# An antibody Fv against a bacterial DUF2493 domain-containing protein

Target sequence: MKVIIAGSRTIADYNIVKNAIKQSGWLDEITIIVSGGARGVDQLALKFAEDYNITTTVFHPDWKKYRKGAGYKRNVEMANYGDRLIAIQRNFSKGTDHMIETMLKMNKKVFLNQFVWF

Starting Fv, with heavy chain (HC) and light chain (LC) each numbered sequentially: VH: QVQLVQSGAEVKKPGASVKVSCKASGYTFTSSPINWVRQATGQGLEWMGGMYINNNITGYAQKFQGRVTMTTNTAISTAYMELSSLRSEDTAVYYCVREDLLIVYYKNYYRLDPWGQGTLVTVSS VL: QSVLTQPPSASGTPGQRVTISCSGSSSISDRVGVSWYQQLPGTAPKLLIYSNNNRPSGVPDRFSGSKSGTSASLAIGGLQSEDEADYYCAALDMSGKPRRVFGGGTRLTVL

A model of the two together, with the target as the first chain:
Amino acid sequence: MKVIIAGSRTIADYNIVKNAIKQSGWLDEITIIVSGGARGVDQLALKFAEDYNITTTVFHPDWKKYRKGAGYKRNVEMANYGDRLIAIQRNFSKGTDHMIETMLKMNKKVFLNQFVWF
Amino acid sequence: QVQLVQSGAEVKKPGASVKVSCKASGYTFTSSPINWVRQATGQGLEWMGGMYINNNITGYAQKFQGRVTMTTNTAISTAYMELSSLRSEDTAVYYCVREDLLIVYYKNYYRLDPWGQGTLVTVSS
Amino acid sequence: QSVLTQPPSASGTPGQRVTISCSGSSSISDRVGVSWYQQLPGTAPKLLIYSNNNRPSGVPDRFSGSKSGTSASLAIGGLQSEDEADYYCAALDMSGKPRRVFGGGTRLTVL
Repeated sequence: MKVIIAGSRTIADYNIVKNAIKQSGWLDEITIIVSGGARGVDQLALKFAEDYNITTTVFHPDWKKYRKGAGYKRNVEMANYGDRLIAIQRNFSKGTDHMIETMLKMNKKVFLNQFVWF
Repeated sequence: QVQLVQSGAEVKKPGASVKVSCKASGYTFTSSPINWVRQATGQGLEWMGGMYINNNITGYAQKFQGRVTMTTNTAISTAYMELSSLRSEDTAVYYCVREDLLIVYYKNYYRLDPWGQGTLVTVSS
Repeated sequence: QSVLTQPPSASGTPGQRVTISCSGSSSISDRVGVSWYQQLPGTAPKLLIYSNNNRPSGVPDRFSGSKSGTSASLAIGGLQSEDEADYYCAALDMSGKPRRVFGGGTRLTVL
């Protein structure tokens, strides 16, 4: 099962990402971790894959082709590739909202942890 | 069953500090943030700040920045709020309250429940 | 200087329907909506309504909530003398670091 792990760029605590993956109940079914390569959750997901010896696929935005919209186009590419999403979101971040909505439009399952930090 | 029980009433002089305790029971203390809200006599509710206990993340309302400290002792499921440099305007009932952010079918549900019983702090000369 | 504005008072007679308004600014999060709290004299606030229109277990169904645009409303049908209390709306203000904000409160008198 190919699982996208995405979330807010402002989350830097590895334990938050580890706990979300475990709480999803999908850890034993993951064969590939899919990441957008951004700061925060995306990078912590790659660290998790390394620590747990899980294969990764990384989708970088194409800034040459899609200036401001490159992140959103990358999210669509990930949603087509991956089977499910684990999302870790701080303060309703827009990039994470887009990733969630894209998966839900494709009828793909989403596990979501949210925080409204001060 | 889920309860927050606060320490008793306090009488303080201007310039002193007060530390109010809030003991939680009936749920996993570290799983939900604790907020502190005060209410002066005959006045409305005023948010002071809160703490994500598991992450040790605090945030204070601008009005209280520099005078308030929020801490916990997780071994006894207890939250604390300390307010320093007390003035007569700080005379109020101080509440702790649990914050819930719930997700059901990708919809957010947000509430403050339960509330502690309140702690009256009187500041007088 | 509250970002949530409530009328300071409301009144009704037993059996009537009463509404209490809560007007917010555009910085109030639509994502989680508005919650409502009842404070009986000398007691702590109690949750009545969360996320605009959800009623927790144990709250009578004569309490209901709604929201349209930046304005929320608490409705109390079949008004009873024990409903005499202060009522507060609450929300998240997302104009900077998230803040928990309360309306100024509405004192409901049952005549």

All structures and binding effects described here come from computational prediction, not laboratory experiment.

## The loops facing the target's C-terminal region

The first candidate combines HC p.Ile57Met and HC p.Ile103Glu. Ile57, in CDR-H2, rests on target Trp117, and Ile103, in CDR-H3, on target Leu112. Swap these in and the binder is predicted to bind much like the starting design, which remains the running best. Met57 lies against target Ile16, Phe115 and Phe118, while Glu103 finds no lasting partner, so a gain may offset a loss.

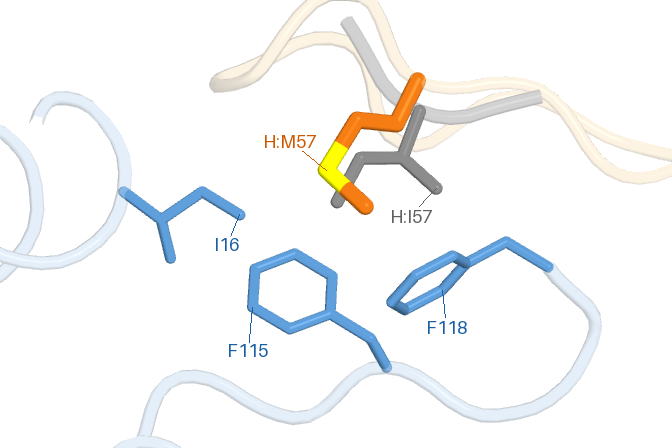
HC p.Ile57Met beside target Ile16, Phe115 and Phe118, with the old side chain gray, the new one orange and target residues blue. Only one of the repeated predictions is pictured each time, with dashes for its possible hydrogen bonds; the discussion ignores those that don't recur across predictions.

Next come HC p.Tyr106Trp, where tyrosine grazes target Leu104, and LC p.Leu92Ile, where CDR-L3 meets target Phe92 and Val116. With these replacements, the complex is expected to form about as readily, and neither is kept. Trp106 still only brushes Leu104, and Ile92 retains just Val116. The larger ring apparently finds no extra surface.

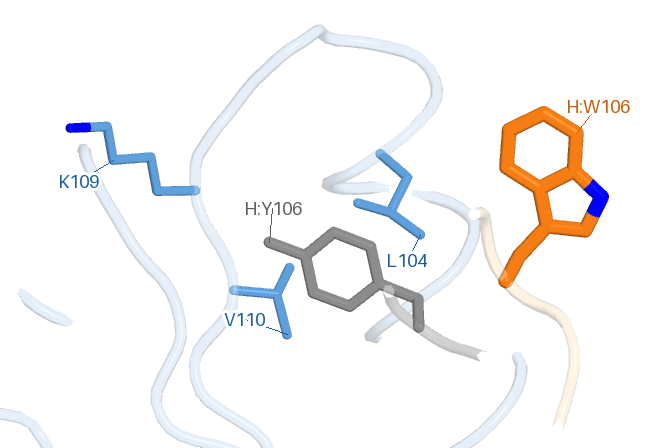
HC p.Tyr106Trp near target Leu104, Lys109 and Val110.

## Around target Phe92 and Trp117

HC p.Asn35Phe changes a CDR-H1 residue with no stable target contact. Its companion, LC p.Arg31Val, replaces a CDR-L1 arginine that lies against target Phe92 and forms a salt bridge with target Asp97. The pair is likely highly detrimental to binding and is discarded. The complex cannot be modelled reliably, so new contacts are unknown. Valine cannot form the salt bridge, and phenylalanine may crowd its neighbors.

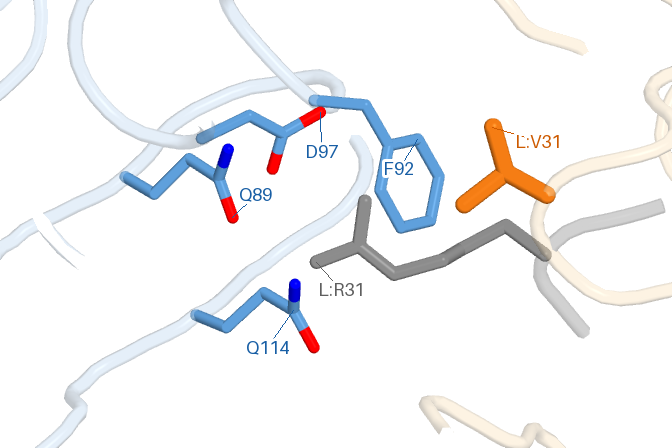
LC p.Arg31Val with target Gln89, Phe92, Asp97 and Gln114.

The following candidate carries HC p.Tyr52Phe and HC p.Asn108Asp. Tyr52, in CDR-H2, sits against target Phe115 and Trp117 and hydrogen-bonds to the backbone of target Val116. Asn108, in CDR-H3, hydrogen-bonds to target Gln114. Basically, the pair pushes predicted binding downward, so the running best stands. Asp108 keeps its bond, whereas Phe52 touches target Val116, Trp117 and Phe118 without one. The missing hydroxyl is the likelier cause.

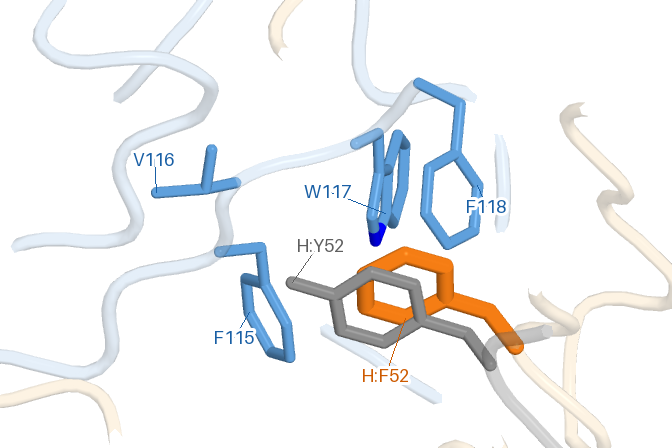
HC p.Tyr52Phe among target Phe115, Val116, Trp117 and Phe118.

## CDR-H2 and its neighbors

HC p.Ser31Asn alters a CDR-H1 serine without a regular partner, and HC p.Asn55Asp a CDR-H2 asparagine that skims target Ile16. Swap both in and the model gives a stronger binder, the new running best. Asp55 settles against target Ile16 and Phe115 and hydrogen-bonds to target Asn19, while Asn31 just reaches target Gln23. Anchoring the loop to this helix plausibly helps, though neither replacement is tested alone.

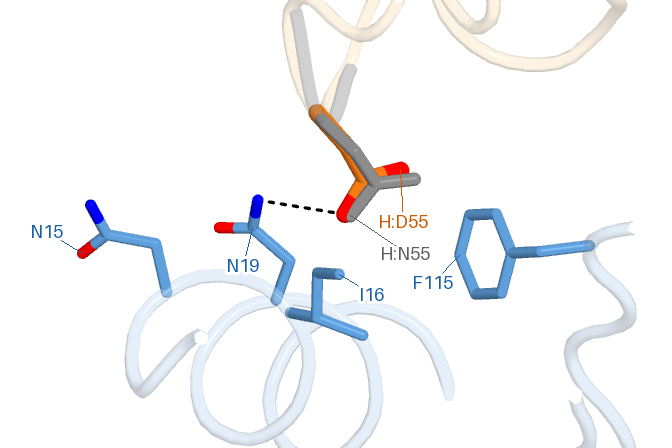
HC p.Asn55Asp with target Asn15, Ile16, Asn19 and Phe115.

HC p.Tyr52Val and HC p.Asp55Leu replace the residues bonded to target Val116 and Asn19, respectively. With these changes, the complex is predicted to form less readily, and they are dropped. The binder shifts, leaving Val52 on target Trp117 and Leu55 on target Ile16. Neither side chain can hydrogen-bond, which probably loosens the loop's hold.

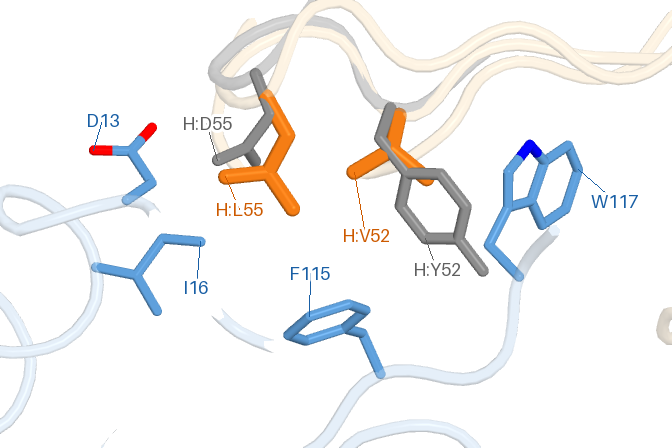
HC p.Asp55Leu and HC p.Tyr52Val with target Asp13, Ile16, Phe115 and Trp117.

Another candidate pairs HC p.Tyr52Arg, at the ring against target Phe115 and Trp117, with LC p.Arg31Gly, at the salt bridge to target Asp97. This is likely very harmful to binding and is rejected. No trustworthy arrangement emerges, perhaps because both chains give up an anchor at once.

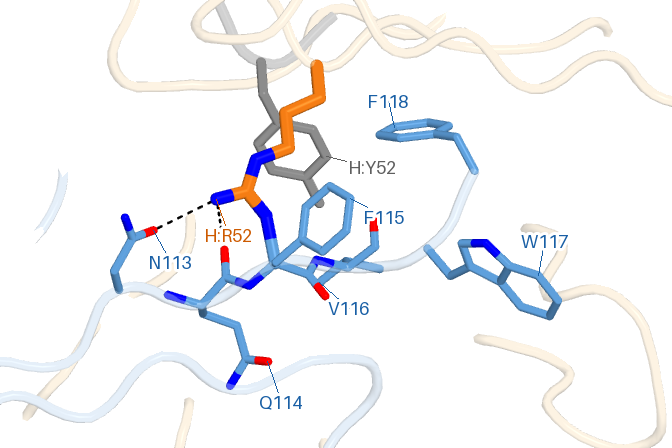
HC p.Tyr52Arg beside target residues Asn113 through Phe118.

HC p.Tyr52Leu changes the same ring, alongside HC p.Tyr106His, whose tyrosine now lies on target Ile100, Glu101 and Leu104. Together they push predicted binding sharply downward and are not retained. Leu52 touches target Trp117 and Phe118 but lacks the backbone bond, and His106 has no consistent contact. Both losses may contribute.

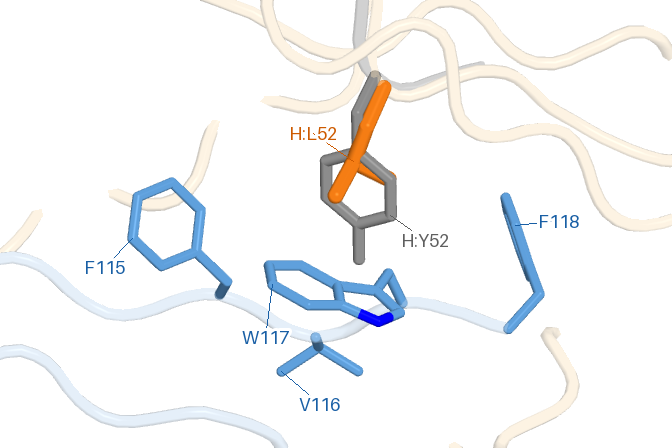
HC p.Tyr52Leu with target Phe115, Val116, Trp117 and Phe118.

Next are HC p.Ile57Glu and HC p.Ile103Pro. In the running best, Ile57 covers target Ile16 and Phe118, and Ile103 lightly touches target Leu112. Swap them in and the binder ends up weaker in the prediction, so both isoleucines stay. Pro103 does lie against Leu112. Glu57 contacts target Ile16 and Trp117 but approaches target Asp13, suggesting repulsion between negative charges.

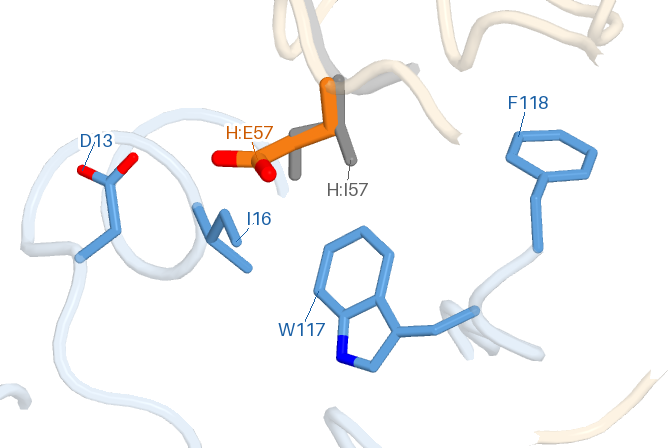
HC p.Ile57Glu with target Asp13, Ile16, Trp117 and Phe118.

HC p.Asp55Val, at the bond to target Asn19, comes with LC p.Arg31Val, at the bridge to target Asp97. The resulting complex is expected to form less readily, and the running best is unchanged. In a shifted pose, Val55 touches target Ile16, Asn19 and Phe115, and Val31 retains target Phe92. That packing apparently fails to repay the lost polar bonds.

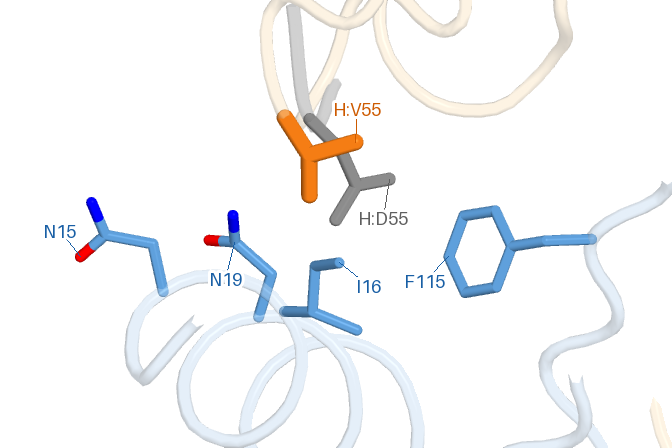
HC p.Asp55Val with target Asn15, Ile16, Asn19 and Phe115.

HC p.Gly50Phe and HC p.Glu99Gln both border target Trp117: the CDR-H2 glycine grazes it, and the CDR-H3 glutamate rests against it. They are likely detrimental to binding and are set aside. Phe50 meets Trp117, but Gln99 and HC Pro33, Trp47 and Tyr52 all lose it. The added ring may displace the tryptophan from its seat.

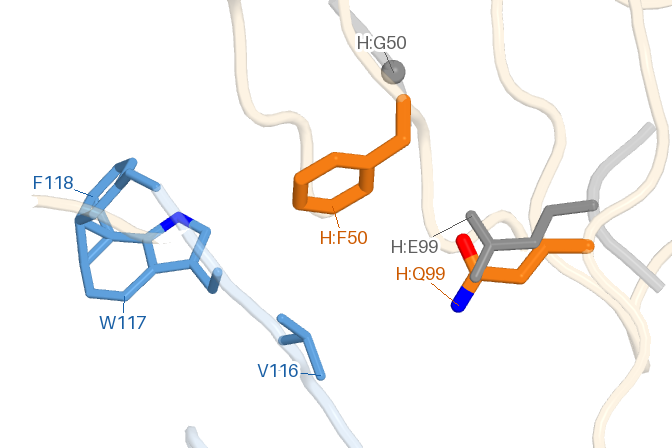
HC p.Gly50Phe and HC p.Glu99Gln with target Val116, Trp117 and Phe118.

## The heavy-chain loops and the target's helices

HC p.Asp55Phe replaces the aspartate contacting target Ile16, Asn19 and Phe115, and HC p.Asn108Leu an asparagine now only brushing target Leu112 and Gln114. The pair pushes predicted binding upward and becomes the running best. Phe55 spreads across target Ile16, Asn19, Ala20, Asn113 and Phe115, while Leu108 reaches target Ile100 and Leu104. HC Asn31 and Asn54 also gain hydrogen bonds to target Gln23. Burying more nonpolar surface may outweigh the lost Asn19 bond.

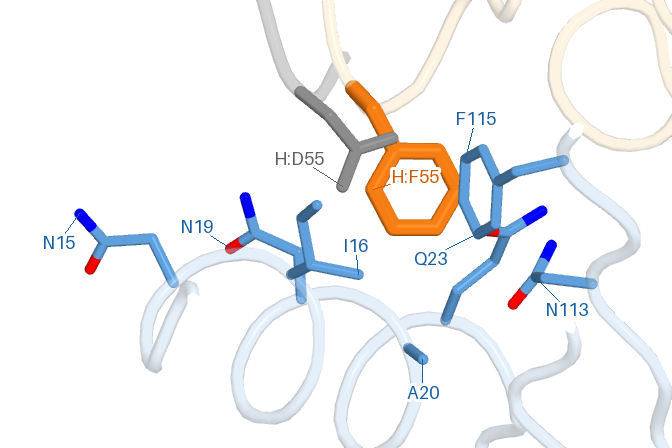
HC p.Asp55Phe with target Asn15, Ile16, Asn19, Ala20, Gln23, Asn113 and Phe115.

HC p.Phe55Asp then exchanges that broad ring contact for aspartate again, while HC p.Tyr106Thr shortens a residue lying on target Leu104 and Lys105. Swap these in and the predicted binder is stronger still, so both carry forward. Asp55 regains the Asn19 bond and touches target Phe115, and Thr106 keeps tyrosine's partners. Phe55 is therefore dispensable, although the contacts do not clearly explain the gain.

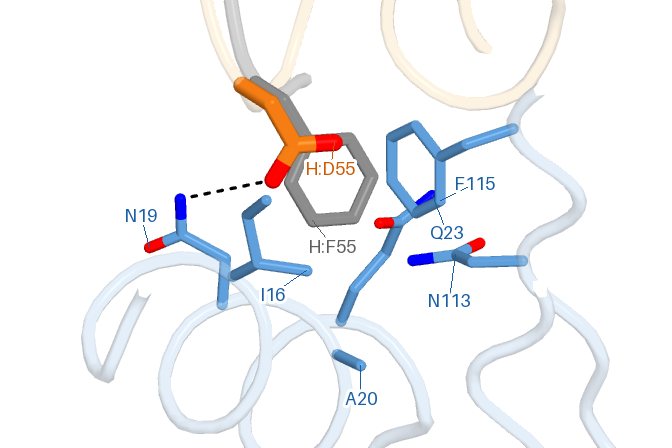
HC p.Phe55Asp with target Ile16, Asn19, Ala20, Gln23, Asn113 and Phe115.

HC p.Gly50Ser changes the glycine skimming target Trp117, and HC p.Leu101Ile a CDR-H3 leucine on target Leu112. With both, the complex is predicted to form about as readily, and neither is adopted. Ser50 has no lasting contact, Ile101 moves to target Phe92 and Gln114, and HC Leu108 picks up Leu112. Contacts seem merely redistributed.

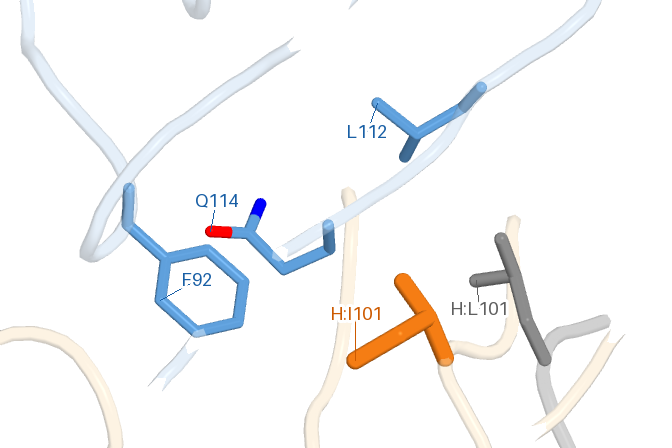
HC p.Leu101Ile with target Phe92, Leu112 and Gln114.

## What this target wants from a binder

The overall best carries HC p.Ser31Asn, p.Asn55Asp, p.Tyr106Thr and p.Asn108Leu. It is predicted to bind far better than the starting design, through a confidently modelled interface.

Its sequence: VH: QVQLVQSGAEVKKPGASVKVSCKASGYTFTNSPINWVRQATGQGLEWMGGMYINDNITGYAQKFQGRVTMTTNTAISTAYMELSSLRSEDTAVYYCVREDLLIVYTKLYYRLDPWGQGTLVTVSS VL: QSVLTQPPSASGTPGQRVTISCSGSSSISDRVGVSWYQQLPGTAPKLLIYSNNNRPSGVPDRFSGSKSGTSASLAIGGLQSEDEADYYCAALDMSGKPRRVFGGGTRLTVL

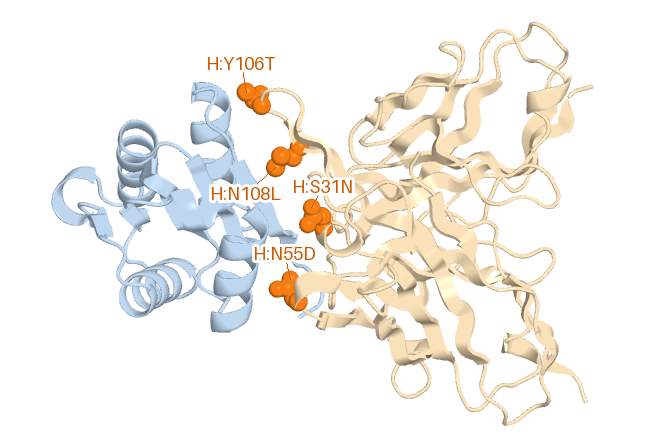
The whole final complex, with the target pale blue, the binder pale orange and side chains that differ from the start as orange spheres.

The predictions favor keeping HC Tyr52, whose ring meets target Phe115 and Trp117 while it bonds to the Val116 backbone, and LC Arg31, which joins target Phe92 and Asp97. Every candidate replacing either fares worse, though always with a second replacement present.

At the target's N-terminal helix, the predictions favor hydrogen-bonding partners: HC Asp55 for Asn19, and HC Asn31 and Asn54 for Gln23. Phenylalanine is also tolerated at HC 55. Nonpolar side chains suit the remaining patches, with HC Ile57 on target Ile16 and Phe118, HC Leu108 on target Ile100, and LC Val32, Leu92 and Met94 around target Phe92. A compact threonine at HC 106 suffices against target Leu104 and Lys105.

The same paired comparisons suggest avoiding negative charge at HC 57, aliphatic residues at HC 55, and bulky rings at HC 35 or 50, where target Trp117 appears to need room.